# Nanobody substitutions against a DUF3224 domain-containing protein

Target, the DUF3224 domain-containing protein of Terriglobus roseus: MLLFRMTAFLMLALPIHAFSQSVVSASETAKPGFERTAKMHATGTFQVSVKPAEASEIGKAAGLGRMTIDKVWSGGIEGTSKGEMTTSAVGSAMAYVALETMNVKIDGKSGTFVFSHKATMDSTDPKTGVMDIAVLPNTGTGELKGIEGSLQITIDKSGHSYDFTYTLPAK

Starting nanobody and first template, numbered sequentially: QVQLVESGGGLVQPGGRLRLSCAASGFTFSLIAMQWYRQSPGTERELVAAINILTGTTDYGDSVKGRFTISRDNAKTTVYLEMNSLKPEDTATYYCSAFTPERVYWGRGTQVTVSS

In silico complex, binder last:
């Protein structure tokens, strides 16, 4: 195979379709404070370190791996995050799930929340890959209380960039 | 720059042996798994061997089980394929692949020819 064109351009097919729709909260009509803002976008880049870690005894017995996540966020999201990943890789298939705690300022608002991750890939059919990263509902604190949203990541030769689509409760 | 570089291919007689290497470099993430695939002209790419980098667990294609062994050297970020009892049917381009949490990567391949 002559060309070193990375199939990385296929990562444009790593969408979060199902969970983005499922995190949209139903509007409550009883009080004004239950409405949500229009969808907002925070964009930027992050630096990331993903390192192997020792799995639990049950995890090892189940053939699962463990990794840790550290990120530094720049742009519309500023701050840090830390997380843990459980992985499985068998033959041509890989999957992971992760929880990542954000400690950040987004468009001037500070707080914490949790991203949940689900990813699957198969090296024999890369276009079936899934990467869903969404705010775990009700985990926001501070000025980010009530935050909901989903994250799209783009990876190119310059690094990792993101588009975070989110909403907050209306004032 | 992320690279997977295969080496160790060549021409060998039936019953012979070869050792392939795949060196991974330029990754900013730890790898989850690495695999060897092969492809002959006019055929689909087939899984030869896989190793979970995190757990050490291995898998083999039925046609090579018992003859080929995949192994890893995590300090060098390299996997190997020891190929014994080679047959003309093993003639193919052998490709290395790797999973990170975010995508799969492929090498350019190395040719193995078992003379017939």
């Amino acid at each position: 195979m002559l060309l070193f064109r990375m199939t990385a351009f296929l990562m444009l097919a790593l969408p979060i379709h199902a969970f983005s729709q499922s995190v949209v909260s139903a509007s409550e009509t009883a009080k004004p404070g239950f409405e949500r803002t229009a969808k907002m976008h925070a964009t930027g880049t992050f630096q990331v370190s993903v390192k192997p870690a020792e799995a639990s005894e049950i995890g090892k017995a189940a053939g699962l791996g463990r990794m840790t996540i550290d990120k530094v966020w720049s742009g519309g999201i500023e701050g840090t995050s830390k997380g843990e990943m459980t992985t499985s890789a068998v033959g041509s298939a890989m999957a992971y799930v992760a929880l990542e705690t954000m400690n950040v300022k987004i468009d001037g608002k500070s707080g914490t929340f949790v991203f949940s991750h689900k990813a699957t890939m198969d090296s024999t059919d890369p276009k079936t890959g899934v990467m869903d990263i969404a705010v775990l509902p009700n985990t926001g604190t501070g000025e980010l209380k009530g935050i909901e949203g989903s994250l799209q990541i783009t990876i190119d030769k310059s690094g990792h960039s993101y588009d975070f689509t989110y909403t907050l409760p209306a004032k | 720059q992320v690279q997977l570089v295969e080496s160790g291919g060549g021409l060998v007689q039936p019953g012979g042996r070869l050792r392939l290497s795949c060196a991974a470099s330029g990754f900013t993430f730890s790898l989850i798994a690495m695999q060897w695939y092969r492809q002959s002209p006019g055929t689909e790419r087939e899984l030869v061997a896989a190793i979970n980098i995190l757990t050490g667990t291995t898998d083999y294609g039925d046609s090579v089980k018992g003859r080929f062994t995949i192994s890893r050297d995590n300090a060098k970020t390299t996997v190997y394929l020891e190929m014994n009892s080679l047959k003309p049917e093993d003639t193919a381009t052998y490709y290395c692949s790797a999973f990170t949490p975010e995508r799969v990567y492929w090498g350019r391949g190395t040719q193995v020819t078992v003379s017939s």

All structures and binding effects here are inferred by computation, not observed in experiments.

## Trial 1: F29S/N52D/E102S

F29S/N52D/E102S is predicted to weaken binding, so the template stays. Binder E102 hydrogen-bonds to target H160, whereas the short serine does not. The binder's N52 and D59 bonds to the backbone of target A89 and G91 also disappear, and position 29 loses target V48 and H160. Any of these losses could contribute.

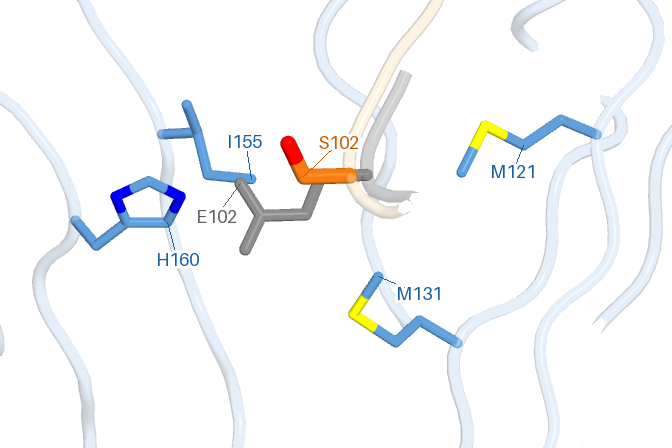
E102S, with the old side chain in gray, the new in orange, and target M121, M131, I155 and H160 in blue. Only one of the repeated predictions is pictured each time, with dashes for its possible hydrogen bonds; the discussion ignores those that don't recur across predictions.

## Trial 2: I32L/T55R/F99Y

I32L/T55R/F99Y underperforms the template in silico and is dropped. Binder L32 keeps isoleucine's partners, R55 hydrogen-bonds to the backbone of target K60, and Y99 bonds to target S92 and S123. However, Y99 leaves target M121 and D122, so the added polar contacts may not repay the lost packing.

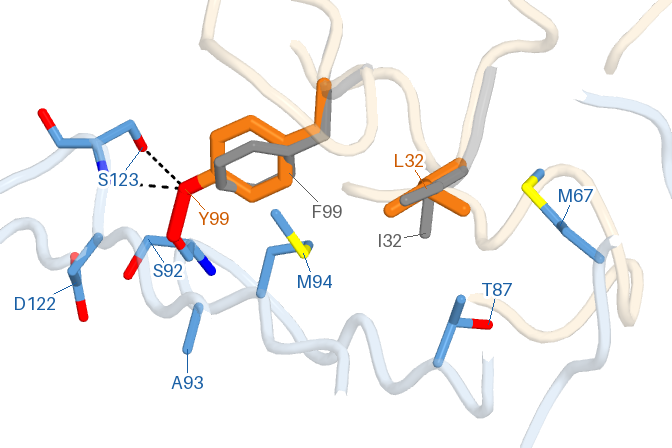
F99Y and I32L with target M67, T87, S92, M94 and S123.

## Trial 3: F99W/E102V/V104S

With F99W/E102V/V104S, predicted affinity falls and the template stands. The binder's bulkier W99 loses target S92, A93 and M94, while S104 gives up target S123 and P126. Binder V102 still lies against target M131 and I155, but its nonpolar side chain cannot hydrogen-bond to H160.

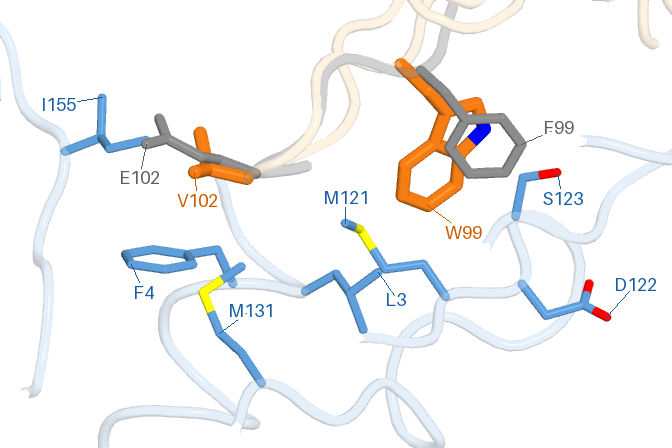
F99W and E102V with target M121, D122, S123, M131 and I155.

## Trial 4: S30T/R103K/Y105W

The predicted effect of S30T/R103K/Y105W is neutral, and it is not adopted. Binder T30 adds contact with target M67, and W105 reaches target I155 and D156. Binder K103 still touches target I155 but lacks arginine's hydrogen bond to its backbone. These changes may cancel, or each may matter little.

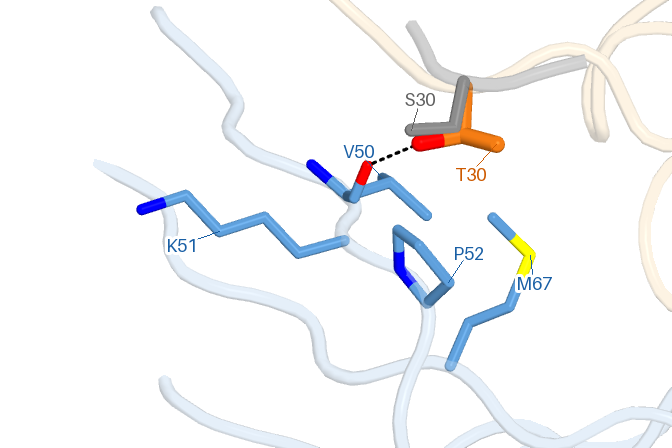
S30T beside target V50, K51, P52 and M67.

## Trial 5: F29S/L31P/R103G

F29S/L31P/R103G leaves predicted affinity about level, and the template remains. Binder S29 retains only target V50, G103 loses target I155, and position 31 has no stable partner before or after. The large F29 and R103 side chains appear dispensable, though a new bond from the binder's P101 backbone to target Y96 may compensate.

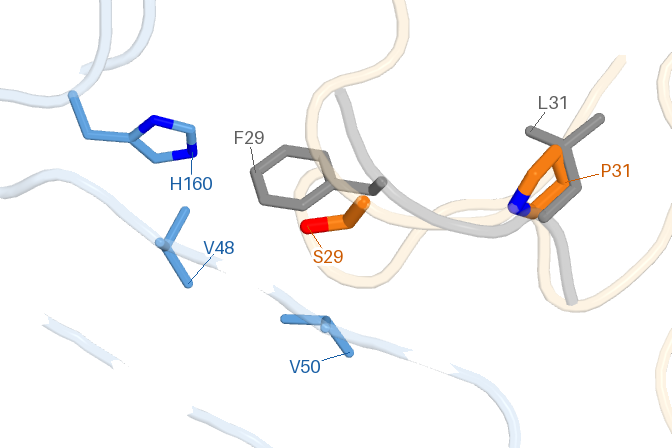
F29S and L31P with target V48, V50 and H160.

## Trial 6: F99A/V104L/Y105L

F99A/V104L/Y105L roughly matches the template in silico and is not kept. Binder F99 spans target S92 to M94 and M121 to S123, but alanine reaches only M94. Binder L104 loses target P126, while binder A33 gains target M94. Despite its broad footprint, the aromatic ring seems unnecessary.

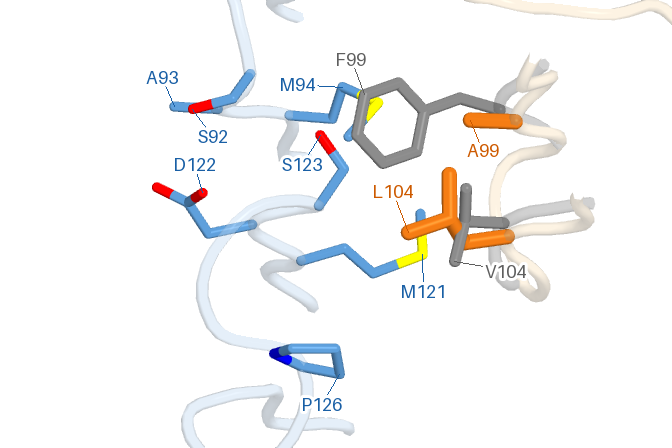
F99A and V104L with target M94, M121, S123 and P126.

## Trial 7: L54G/P101I

By the model, L54G/P101I is about as likely to bind as the template, which stays. Removing the binder's L54 side chain gives up target P52, G65, M67 and T87. Binder I101 keeps proline's contacts with target M85 and Y96 and adds V50, a hydrophobic gain that may offset the loss.

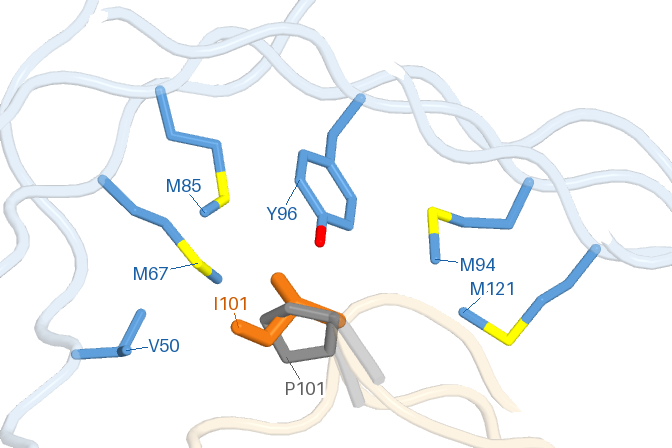
P101I among target V50, M67, M85, M94 and Y96.

## Trial 8: F99M/E102D/R103Y

F99M/E102D/R103Y is predicted to strengthen binding and becomes the template. Binder M99 releases target S92 and A93 but holds M94, M121, D122 and S123. Flexible methionine may fit this methionine-lined patch better than a rigid ring.

Binder D102 preserves the hydrogen bond to target H160 with a shorter acid, and Y103 rests on target I155 without arginine's bond. The binder's framework residue Y37 also gains hydrogen bonding to target T124. No substitution can be credited alone.

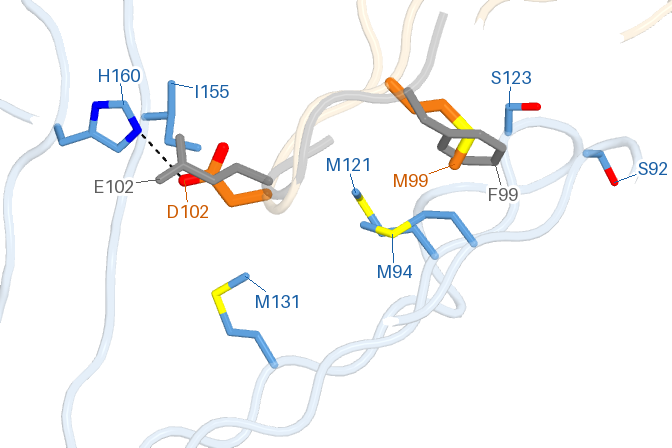
F99M and E102D with target M94, M121, S123, I155 and H160.

## Trial 9: T55D/M99F/D102S

Predicted affinity falls sharply with T55D/M99F/D102S, which is discarded. The variant has no reliable modelled placement, so its contacts cannot explain the result. It does remove the binder acid that bonds to target H160, as do the unfavorable trials 1 and 3.

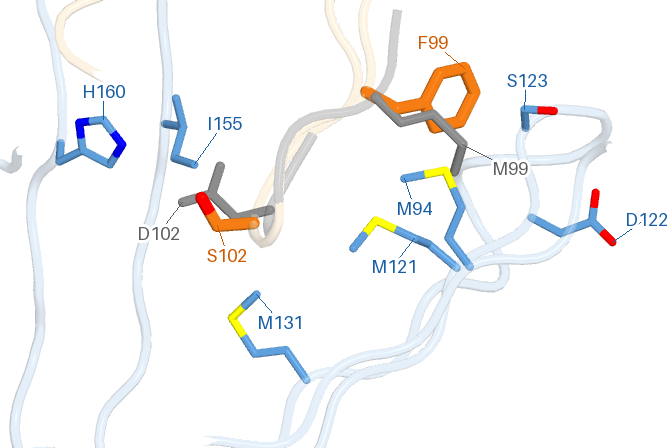
M99F and D102S with target M94, M121, I155 and H160.

## Trial 10: M99V/T100I/P101F

M99V/T100I/P101F greatly underperforms in silico, leaving the template in place. In the template, binder P101 sits against target M85 and Y96. Phenylalanine might crowd that site, and valine shortens position 99, but the predicted complex is too uncertain to support either explanation.

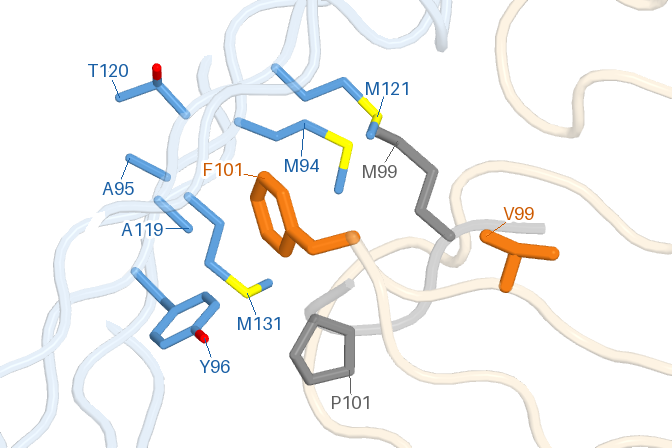
P101F and M99V with target M94, Y96, M121 and M131.

## Trial 11: L31N/I32Y/Y103R

L31N/I32Y/Y103R has a strongly negative predicted effect and is set aside. Binder Y32 adds target Y96 to isoleucine's partners, but R103 only grazes target I155. Hydrogen bonds from binder S30 and Y37 to the backbone of target V50 and T124 are lost. A large ring at 32 may disturb how the binder seats.

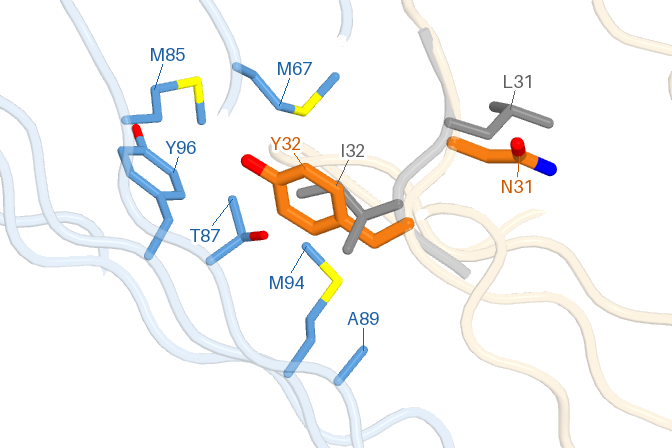
I32Y and L31N with target M67, T87, M94 and Y96.

## Trial 12: F29S/I32L/I53L

With F29S/I32L/I53L, predicted affinity rises, giving a new template. Binder S29 trades packing against target V48 and H160 for a hydrogen bond to the V50 backbone, a suitable partner for a small hydroxyl. Binder L32 keeps target T87 and M94 but leaves M67, and L53 has no lasting contact. F29S and I32L both appear in earlier unfavorable combinations, a reminder that a group's outcome need not apply to each member.

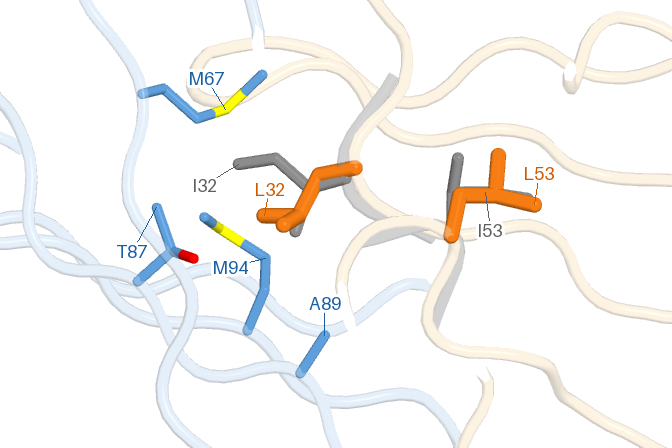
I32L and I53L with target M67, T87, A89 and M94.

## Trial 13: S29P/L32G/P101I

S29P/L32G/P101I is far less likely to bind, by the model, and is dropped. No dependable arrangement emerges from which to read contacts. Proline lacks the hydroxyl and backbone NH of binder S29, and glycine removes the side chain that meets target T87 and M94. Since P101I is tolerated in trial 7, these are the likelier causes.

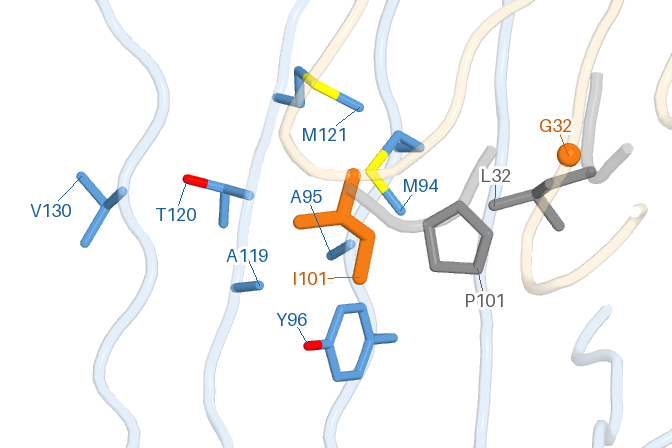
P101I and L32G, superimposed on the template's pose, with target M94, Y96 and M121.

## Trial 14: T28S/L32F/D59A

T28S/L32F/D59A is predicted to weaken binding greatly, so the template holds. Binder F32 adds target M67, M85 and Y96, and S28 bonds to the backbone of target V48. Binder A59, however, loses aspartate's hydrogen bond to target G91. That loss, or crowding by the ring, may outweigh the extra contacts.

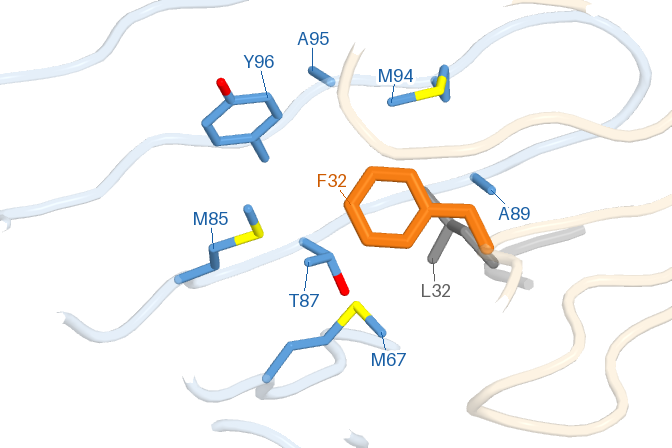
L32F among target M67, M85, T87, M94 and Y96.

## Trial 15: S30H/S97G/Y103I

The predicted effect of S30H/S97G/Y103I is negative, and it is not kept. Binder H30 retains backbone pairing with target V50 but loses serine's side-chain bond, while I103 still touches target I155. The binder shifts, losing its L32, Y37 and L47 interactions with target T87, S123 and G91, respectively, so the cost may be spread across the interface.

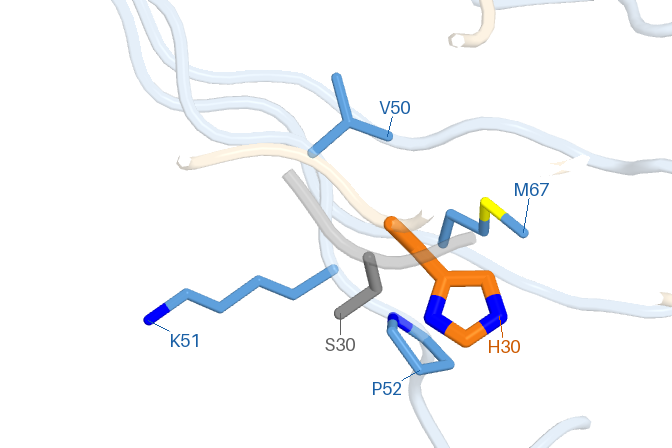
S30H beside target V50, K51, P52 and M67.

## Trial 16: L31P/P101V

L31P/P101V outperforms the template in silico and replaces it. Binder V101 keeps target M85 and Y96 and adds V50, plausibly filling this hydrophobic patch better than proline, although binder S30 loses its side-chain bond to target V50. Binder position 31 still has no stable partner, but proline could stiffen CDR1, so the credit cannot be assigned.

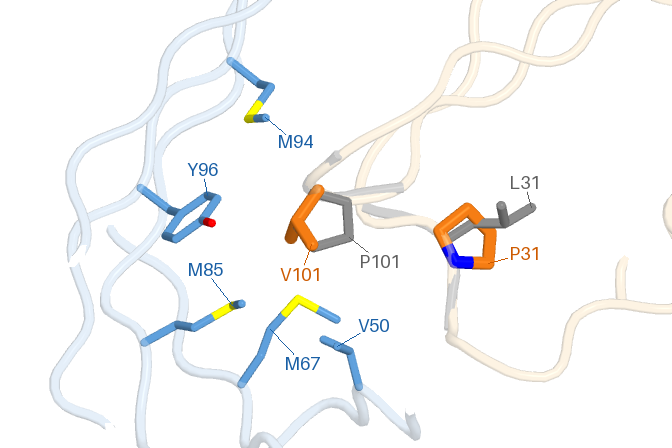
P101V and L31P with target V50, M67, M85, M94 and Y96.

## Trial 17: N52G/D59Y/T100V

Under N52G/D59Y/T100V, predicted affinity falls steeply and the template stays. Binder N52 and D59 hydrogen-bond to the backbone of target A89 and G91. Glycine loses contact, and tyrosine merely leans on target G91. Binder V100, like threonine, only brushes the target, so the missing CDR2 bonds are the likeliest explanation.

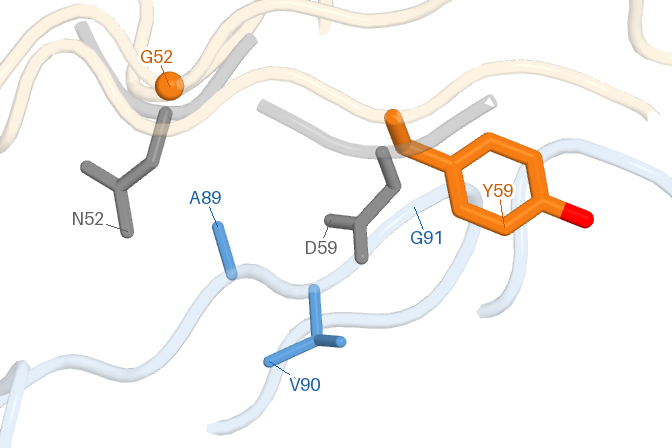
D59Y and N52G beside target A89, V90 and G91.

## Trial 18: S30F/Q35H/M99V

By the model, S30F/Q35H/M99V is less likely to bind, and it is not adopted. Binder F30 gains target M67, and H35 adds a hydrogen bond to target S123. Yet the short V99 hardly reaches target M94, M121 and S123, and binder S29 and Y37 lose bonds to the target backbone. These losses may dominate.

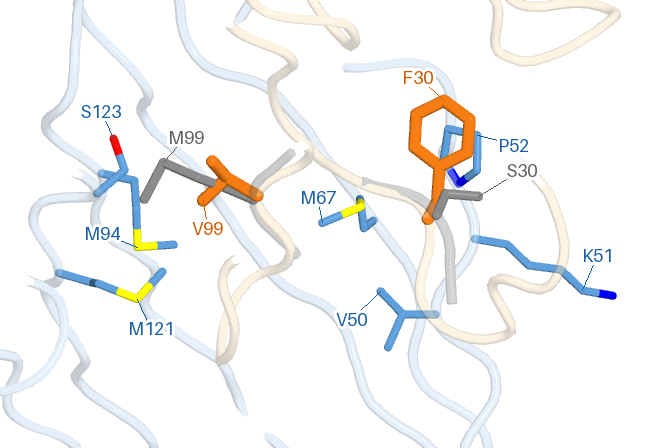
S30F and M99V with target V50, P52, M67, M94, M121 and S123.

## The resulting design

The best design is the template from trial 16, F29S/L31P/I32L/I53L/F99M/P101V/E102D/R103Y, which far outperforms the starting nanobody in silico.

Its sequence: QVQLVESGGGLVQPGGRLRLSCAASGFTSSPLAMQWYRQSPGTERELVAAINLLTGTTDYGDSVKGRFTISRDNAKTTVYLEMNSLKPEDTATYYCSAMTVDYVYWGRGTQVTVSS

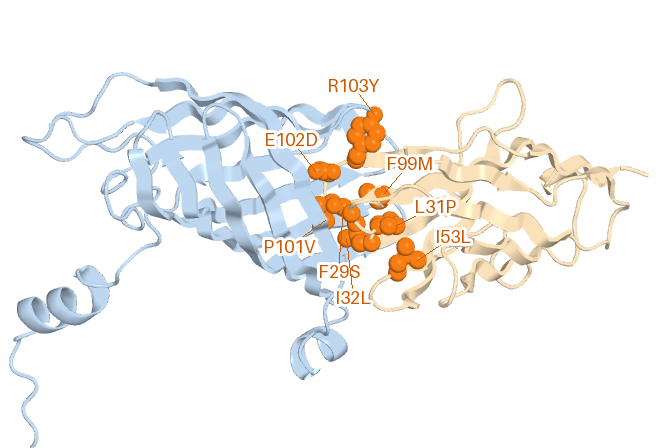
The whole final complex, with the target pale blue, the binder pale orange, and side chains that differ from the start as orange spheres.

## What this target wants from a binder

The predictions favor moderately sized hydrophobic side chains at the center of the interface: binder L32 against target T87, A89 and M94, binder M99 against target M94 and M121 to S123, and binder V101 against target V50, M85 and Y96.

Around them, the predictions favor hydrogen-bonding groups. Binder S29 and S30 engage the target strand around V50, while binder Q35, N52 and D59 hold the target backbone at A89 and G91. Binder Y37 bonds to target S123 and T124, and an acid at binder 102 pairs with target H160.

The predictions argue against aromatic residues or glycine at binder 32, rings at 30, valine at 99, phenylalanine at 101, and giving up the hydrogen bonds at 52, 59 or 102. Because the substitutions come in groups, these preferences are inferences. Overall, compact packing that preserves the surrounding hydrogen bonds fares better in the model than bulk that simply touches more of the target.